Student: The target is a GNAT family acetyltransferase from Pseudoramibacter alactolyticus.

Target sequence: MKGRFEIVEIRMQAGLPPDARTIRQTVFVDEQGFHDEFDALDKTATHLVAYENNQAVGCCRFYRDASGAYHIGRIAVIRTHRGEGFGAQMVMAAEKVLKGRGVPILQLSAQVRVQSFYEKLGYAAKGENYLDEFCEHITMEKTLA

Starting minibinder: MVEEVTLSLEDYIEMLEIMIENGLVDPEVKQILNRLKRGEPLTDEDREKLQELYKEMERISDR

A model of the two together, with the target as the first chain:
């Protein structure tokens, strides 16, 4: 039986894939209670979707903001597949793509409850905690060079 | 257009190295990493240990 922590198949495309929309609806809206989950960035961002046995199990997106800085966000893994390393693999896959494009720094806005996950992947907090809706967030960044 | 993003064994090794550098203190995972670097395959016991690691890092779902 194929181990869940093994390397997962990741697909990448511009614009919001249906599988990513479904995962984000389930995870961020239905499960976590966020409002206004889908935004204008979905149309221009690059989206990654992770597949295990042809099932979409996770997603994330990255985009370049107006200042030229790159951000990753909307990192989600479906409940049945959490704790298997798929989130880390999606973040590393995005970093690999961006490093190959010569992007020097990747930023994110982390929910504070998962700050340690990003710290183990080499991200460092930048600035102070802030509220986004009902939970605290912190900006974090990693040098890709 | 849909593209595949291929993570190699070397990318996976780098992921584990980064985690160790950033506070993962687990001698068994370091031994697993050293065997991977020598080209040895993961055992079922190695996979179980790595799964414990990922559960400890908490599940990611971050808006």
């Amino acid at each position: 039986m194929k181990g869940r922590f093994e390397i997962v198949e990741i697909r990448m495309q511009a614009g919001l894939p249906p599988d990513a929309r479904t995962i984000r609806q389930t995870v961020f809206v239905d499960e976590q209670g966020f409002h206004d989950e889908f935004d204008a960035l979905d149309k221009t961002a690059t989206h990654l979707v992770a597949y295990e046995n042809n099932q979409a199990v996770g997603c994330c997106r990255f985009y370049r903001d107006a200042s030229g800085a790159y951000h990753i966000g909307r990192i989600a893994v479906i409940r049945t597949h959490r704790g298997e390393g798929f989130g880390a693999q999606m973040v590393m896959a995005a970093e690999k793509v961006l490093k190959g494009r010569g992007v020097p720094i990747l930023q994110l806005s982390a929910q504070v409850r998962v700050q340690s996950f990003y710290e183990k992947l080499g991200y460092a907090a930048k600035g102070e905690n802030y509220l986004d809706e009902f939970c605290e967030h912190i900006t974090m960044e990693k040098t890709l060079a | 257009m849909v593209e595949e993003v291929t993570l190699s064994l070397e990318d996976y090794i780098e992921m584990l190295e980064i985690m160790i550098e950033n506070g993962l203190v687990d001698p068994e995972v370091k031994q697993i990493l050293n065997r991977l670097k020598r080209g040895e395959p993961l055992t079922d016991e190695d996979r179980e240990k790595l799964q414990e690691l990922y559960k400890e890092m908490e599940r990611i779902s971050d808006r």

Tutor: Every structure and binding effect discussed here is a prediction, and none has been measured.

Student: The first candidate combines Tyr12→Leu, Met15→Lys and Glu48→Gln. What happens?

Tutor: Computed binding goes down, so the starting design remains the incumbent. Binder Met15 lies against target Ala88, Gln89 and Met92. Lysine keeps Met92, reaches Leu121 and forms a salt bridge with Glu95, but also approaches the target's positive Lys142. Binder residue 12 shifts from target Ile7 to Phe5, while residue 48 has no stable contact either way. A charge may suit this largely nonpolar patch poorly, though its effect isn't isolated.

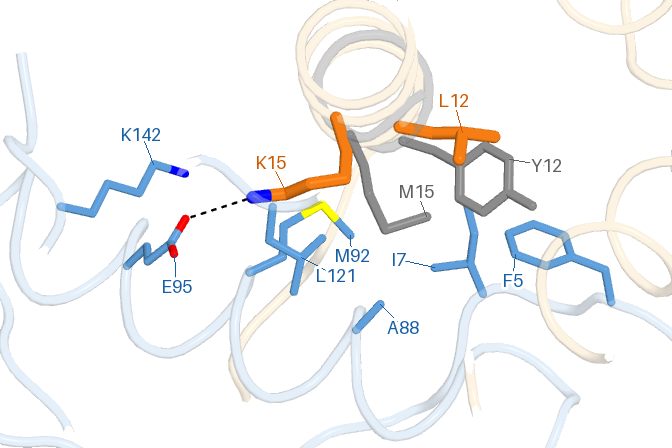
Met15→Lys and Tyr12→Leu, with old side chains gray, new ones orange, and target residues including Phe5, Met92, Glu95 and Lys142 blue. Dashes in these pictures mark polar contacts in a single prediction; a bond that most other predictions lack is treated as absent in the text.

Student: What about Asp62→Lys, in the binder's tail?

Tutor: It is predicted to diminish binding. Asp62 makes a backbone hydrogen bond with target Arg74 and also bonds to target Tyr118. Lysine gives up both and only grazes Arg74, suggesting that a long, positive side chain doesn't settle here.

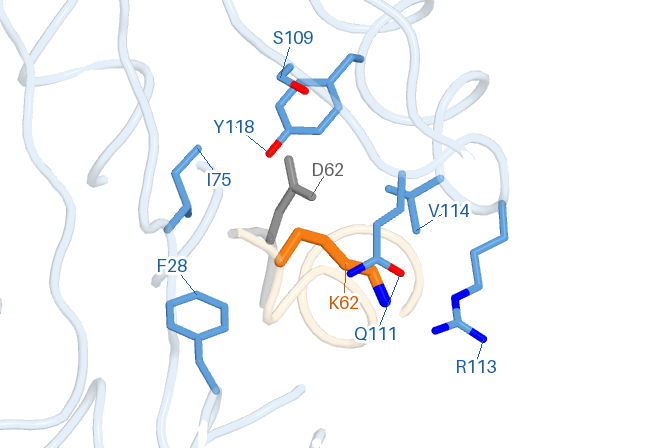
Asp62→Lys near target Ile75, Arg113 and Tyr118.

Student: And Asp62→Trp at the same position?

Tutor: Computed binding holds about level, and the incumbent stays. Tryptophan rests against target Val114, Phe117 and Tyr118, and its backbone pairs with Ile75 instead of Arg74. The added nonpolar contact may offset the lost hydrogen bond to Tyr118.

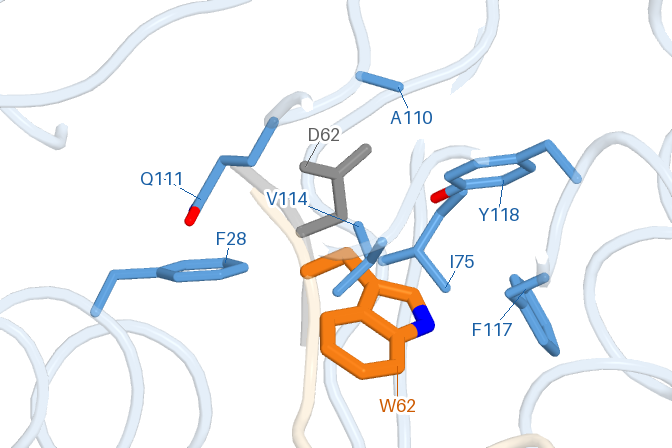
Asp62→Trp with target Ile75, Val114, Phe117 and Tyr118.

Student: How do Tyr12→Phe, Met19→Leu and Ser61→Ala fare together?

Tutor: They are predicted to diminish binding. Binder residue 12 moves from target Ile7 to Phe5, and Leu19 keeps target Lys120 but loses Leu121. Ala61 gains a backbone hydrogen bond to target Gln32, while binder Ile60 leaves target Ile75. Reduced nonpolar contact could explain this, but no single mutation can be blamed.

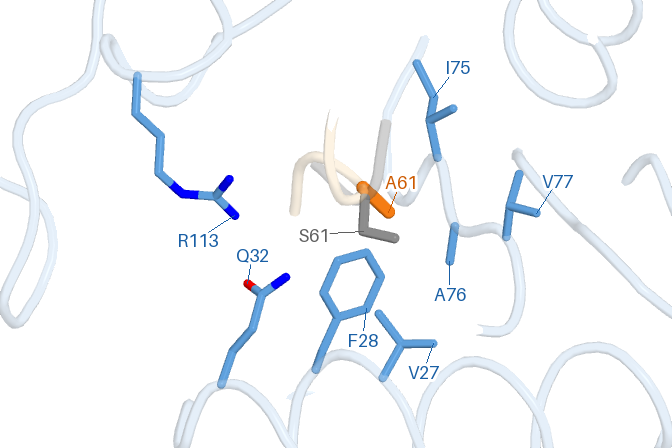
Ser61→Ala near target Phe28, Gln32 and Ile75.

Student: What does Glu4→Ser do?

Tutor: It leaves computed binding about the same and isn't kept. Serine removes a negative charge near target Glu9 and just brushes target Ile10, so that repulsion apparently costs little.

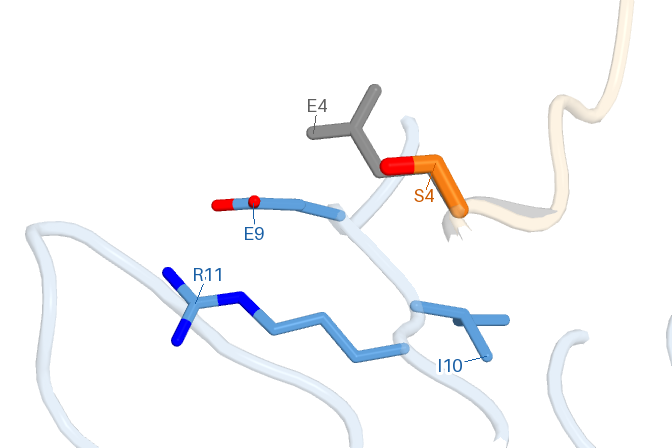
Glu4→Ser beside target Glu9, Ile10 and Arg11.

Student: Next come Leu7→Val, Leu42→Arg and Arg47→Glu.

Tutor: Computed binding goes down. Binder Val7 retains leucine's contacts with target Gln89 and Ala93. Arg42 still touches target Phe5 but brings a positive charge near target Arg4, and Glu47 loses both Phe5 and a salt bridge to target Glu6. The charge changes are plausible causes, though neither is tested alone.

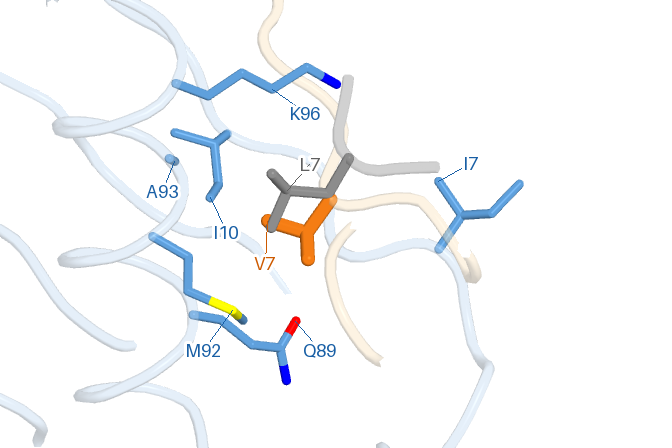
Leu7→Val with target Gln89, Met92 and Ala93.

Student: What happens with Tyr12→Phe by itself?

Tutor: Predicted binding hardly moves, so tyrosine stays. Without its hydroxyl, the ring again switches from target Ile7 to Phe5. This suggests that the earlier decline with Phe12 involves Met19→Leu, Ser61→Ala or the combination.

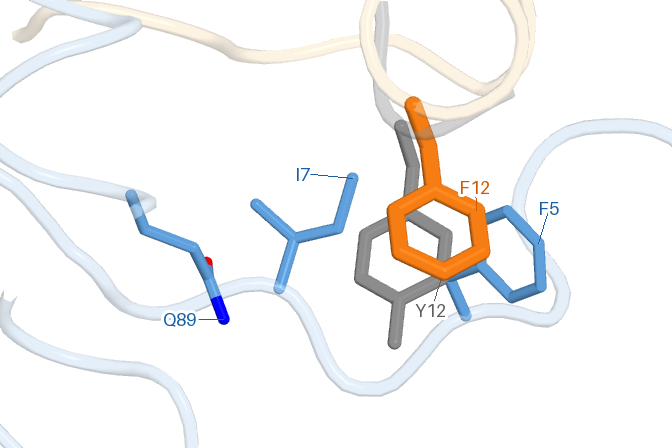
Tyr12→Phe with target Phe5, Ile7 and Gln89.

Student: And Ser8→Met?

Tutor: Computed binding is essentially unchanged, and the incumbent stands. Serine only skims target Ile7, and methionine only skims target Lys96, so the larger side chain seems to find little surface to bury.

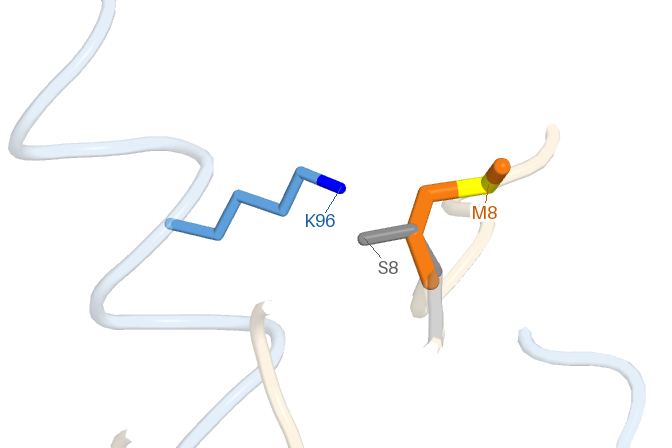
Ser8→Met near target Lys96.

Student: What about Ser61→Glu with Asp62→Thr?

Tutor: This pair is predicted to boost binding and becomes the incumbent. Where Ser61 makes only glancing contacts, Glu61 forms a salt bridge with target Arg82, hydrogen-bonds to the backbone of Val77, and lies against Val27, Phe28 and Ala76.

Binder Thr62 pairs its backbone with both Arg74 and Ile75 of the target. It gives up aspartate's hydrogen bond to Tyr118 but bonds to the backbones of Ser109 and Gln111, nestling among Ile75, Ala110 and Tyr118. Threonine's hydroxyl and methyl groups plausibly suit this partly polar, partly nonpolar pocket. This candidate alone can't divide the credit.

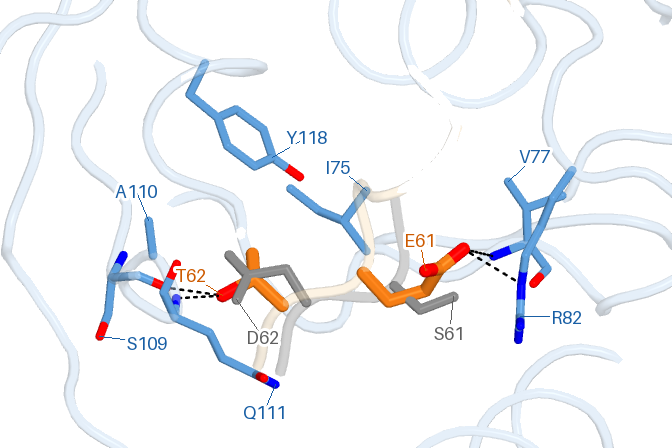
Asp62→Thr and Ser61→Glu among target Ile75, Val77, Arg82, Ser109 and Gln111.

Student: With those carried forward, what does Ile60→Pro do?

Tutor: Computed binding goes up, giving a new incumbent. Proline trades target Ile75 and Val77 for Gly87, keeping Phe117 and a backbone hydrogen bond to Tyr118. Nearby, binder Glu58 gains hydrogen bonds to the backbones of target Gly83 and Gly85. Proline's ring restricts the backbone, which may hold the tail in a shape that seats Glu58 better.

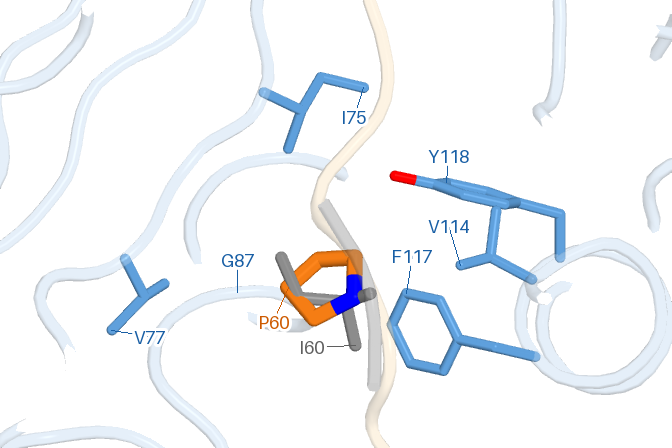
Ile60→Pro with target Ile75, Gly87, Phe117 and Tyr118.

Student: How about Gln51→Ile and Glu58→Arg?

Tutor: Computed binding goes down sharply. Binder Glu58 hydrogen-bonds along the target backbone from Gly83 to Ala88, where a loop enters a helix. Such sites expose NH groups that favor a negative carboxylate. Arginine loses that network and simply leans on target Arg82. This probably outweighs Ile51's new contact with target Arg4, although the mutations aren't separated.

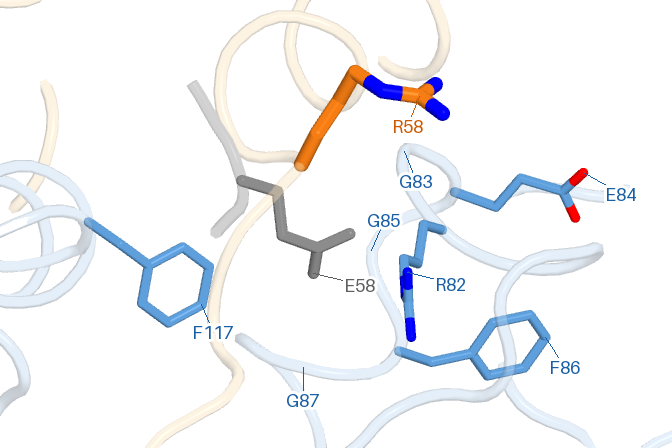
Glu58→Arg beside target Arg82 through Gly87 and Phe117.

Student: What does Arg47→His change?

Tutor: Predicted binding stays about level, so it isn't adopted. Histidine keeps the contact with target Arg4 and loses Phe5, which this position can apparently do without.

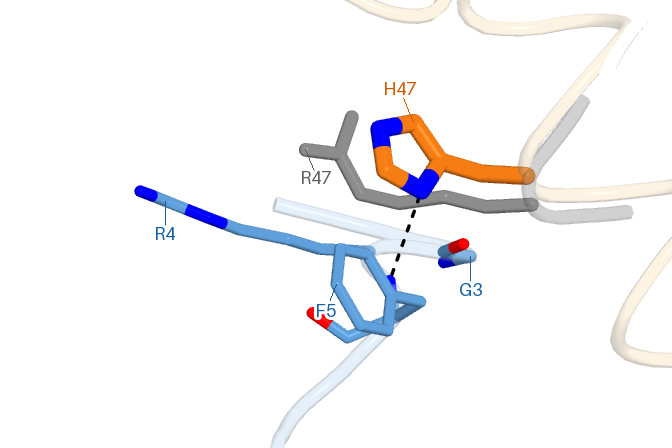
Arg47→His near target Gly3, Arg4 and Phe5.

Student: And Thr62→Asp, restoring the original residue?

Tutor: It is predicted to diminish binding greatly. Aspartate preserves the backbone pairing with target Arg74 and Ile75 but loses the Ser109 hydrogen bond and the Tyr118 contact. Binder Glu61 also loses its bond to target Val77. This single mutation shows that threonine matters in the present tail, perhaps because a neutral hydroxyl is easier to bury than a charge.

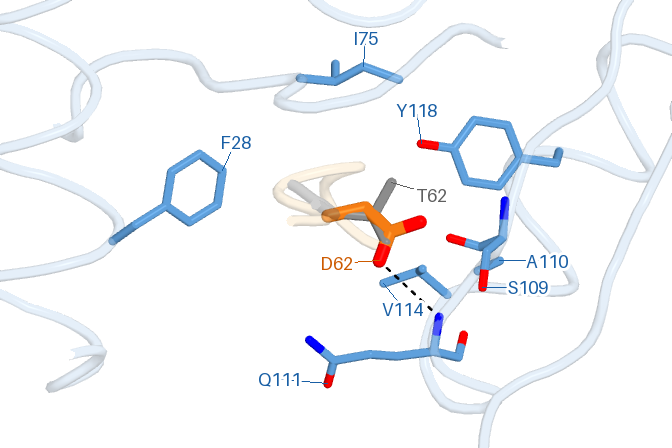
Thr62→Asp with target Ser109, Ala110, Gln111 and Tyr118.

Student: The next candidate has Glu3→Gln, Glu4→Asp and Met15→Trp.

Tutor: Computed binding goes down steeply. Binder residue 3 still pairs with target Met12, and residue 4 still sits near target Glu9. Trp15 keeps target Ala88 and Met92 and exchanges Gln89 for Leu121, which binder Met19 loses. Crowding by the bulky ring is possible, but the contacts don't clearly explain so large a drop.

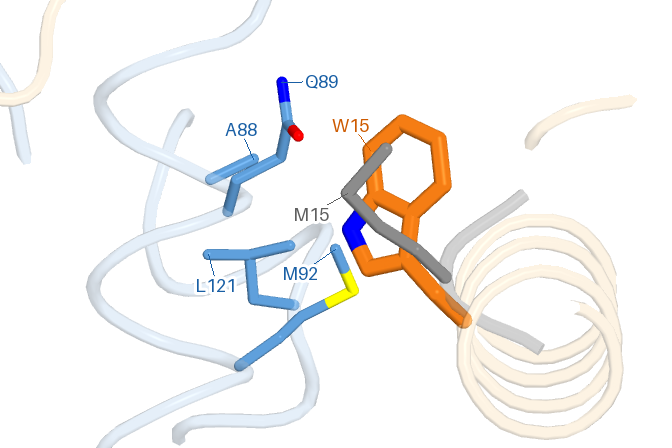
Met15→Trp with target Ala88, Gln89, Met92 and Leu121.

Student: What about Arg59→Lys?

Tutor: No real change in binding is predicted, and arginine stays. Both long, positive side chains touch target Val114, so they appear interchangeable here.

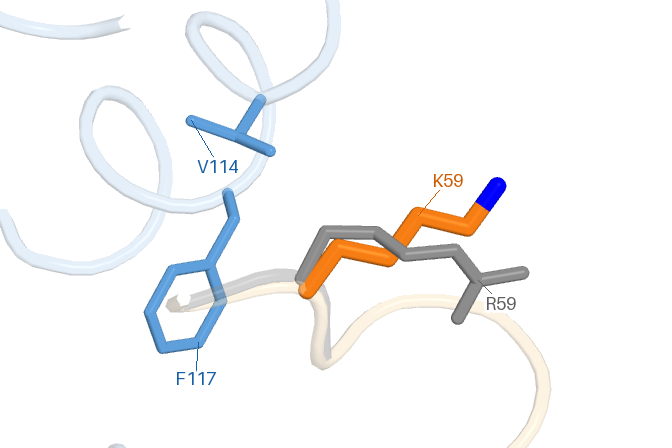
Arg59→Lys near target Val114 and Phe117.

Student: And Lys55→Arg with Arg63→Leu?

Tutor: They are predicted to diminish binding substantially. Binder residue 55 touches target Gly83 either way. Arg63, however, forms salt bridges with target Glu37 and Glu133, lies against Phe28 and Phe34, and bonds through its backbone to Arg74. Leucine leaves that site for target Ile75, Gly87 and Phe117, and binder residues 58 to 60 lose contacts too. Removing the charged anchor likely rearranges the tail, though that mutation isn't tested alone.

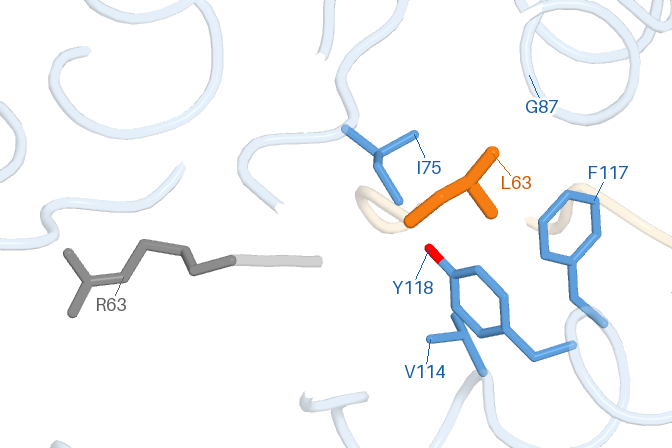
Arg63→Leu, with the old binder overlaid on the new pose, near target Ile75, Gly87, Phe117 and Tyr118.

Student: How do Thr6→Lys, Met19→Phe and Glu61→Arg fare?

Tutor: Computed binding goes down. Binder residue 6 keeps its backbone bond to target Lys96, and Phe19 adds target Ala88 and Lys120. But Arg61 loses glutamate's links to target Arg82 and Val77 and merely brushes Gln32 and Phe34. Reversing the charge beside Arg82 is the likeliest cause among the three.

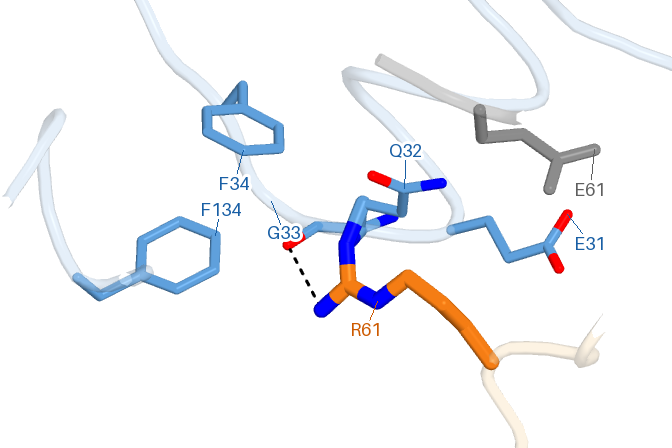
Glu61→Arg, with the old binder overlaid on the new pose, near target Glu31, Gln32 and Phe34.

Student: What happens with Lys55→Ser and Arg59→Pro?

Tutor: Computed binding goes down a long way. Ser55 largely releases target Gly83, Pro59 largely releases target Val114, and binder Glu58 loses its bonds to target Gly83 and Gly85. Proline's rigidity may misplace Glu58 from this position, though the serine could contribute too.

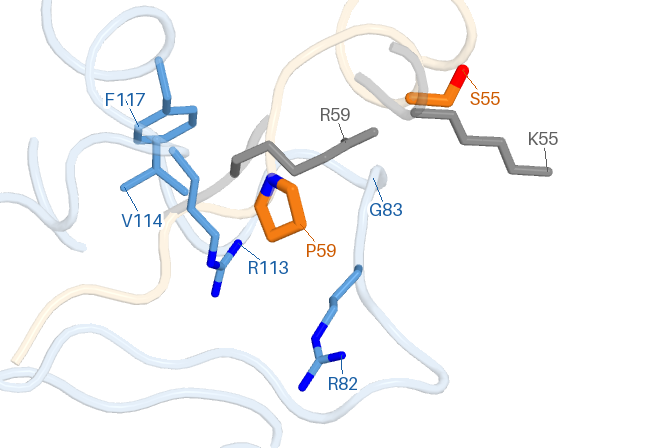
Arg59→Pro and Lys55→Ser near target Gly83, Arg113 and Val114.

Student: What about Leu7→Met, Arg47→Lys and Tyr54→Trp?

Tutor: Together they are predicted to boost binding, and this candidate becomes the incumbent. Binder Met7 keeps target Ala93 and swaps Gln89 for the nonpolar Met92. Lys47 keeps target Phe5 and swaps Arg4 for Gly3. Trp54 covers target Gly83 to Gly85, as tyrosine does, and extends to Ala88. Binder Met19 and Leu24 also gain contact with target Lys120. A closer nonpolar fit is a reasonable explanation, but the credit belongs to the set.

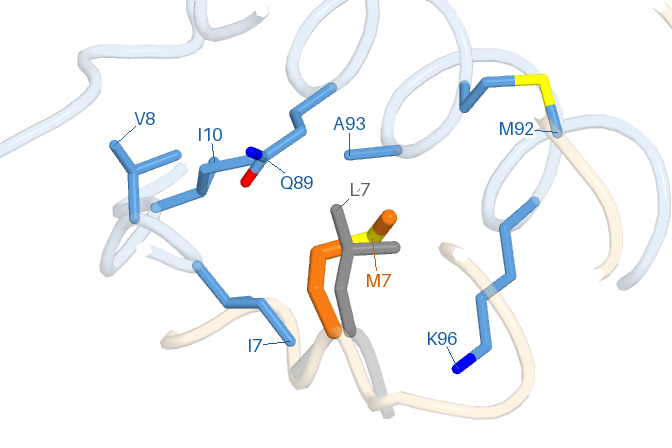
Leu7→Met with target Ile10, Gln89, Met92 and Ala93.

Student: Which design comes out best overall?

Tutor: That incumbent, which is predicted to bind far better than the start. It carries Leu7→Met, Arg47→Lys, Tyr54→Trp, Ile60→Pro, Ser61→Glu and Asp62→Thr.

Final sequence: MVEEVTMSLEDYIEMLEIMIENGLVDPEVKQILNRLKRGEPLTDEDKEKLQELWKEMERPETR

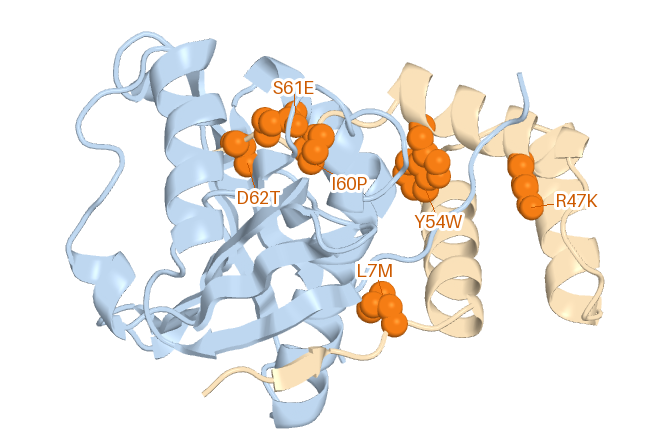
The whole final complex, with the target pale blue, the binder pale orange and side chains that differ from the start as orange spheres.

Student: So what does this target want from a binder?

Tutor: The predictions chiefly favor a precisely shaped, polar tail. That means Glu58 against the target backbone from Gly83 to Ala88, a rigid Pro60 beside target Phe117, and a negative Glu61 facing target Arg82. It also means a small, neutral Thr62 bonding to target Ser109 and Gln111, and a positive Arg63 reaching target Glu37, Asp132 and Glu133.

Elsewhere, the favored design pairs the backbones of binder residues 3 and 5 with target Met12 and Ile10. Flexible methionines at binder positions 7, 15 and 19 cover the target surface around Met92 and Leu121, a large aromatic at 54 covers the target's Gly83 loop, and binder Tyr12, Leu42 and Leu50 surround target Phe5. Binder positions 4, 8, 12, 47 and 59 tolerate the single mutations tried.

The predictions argue directly against lysine or aspartate at binder position 62. With less certainty, because the evidence comes from combined mutations, they also disfavor arginine at 58 or 61, leucine at 63, proline at 59, and charged or bulky replacements for Met15.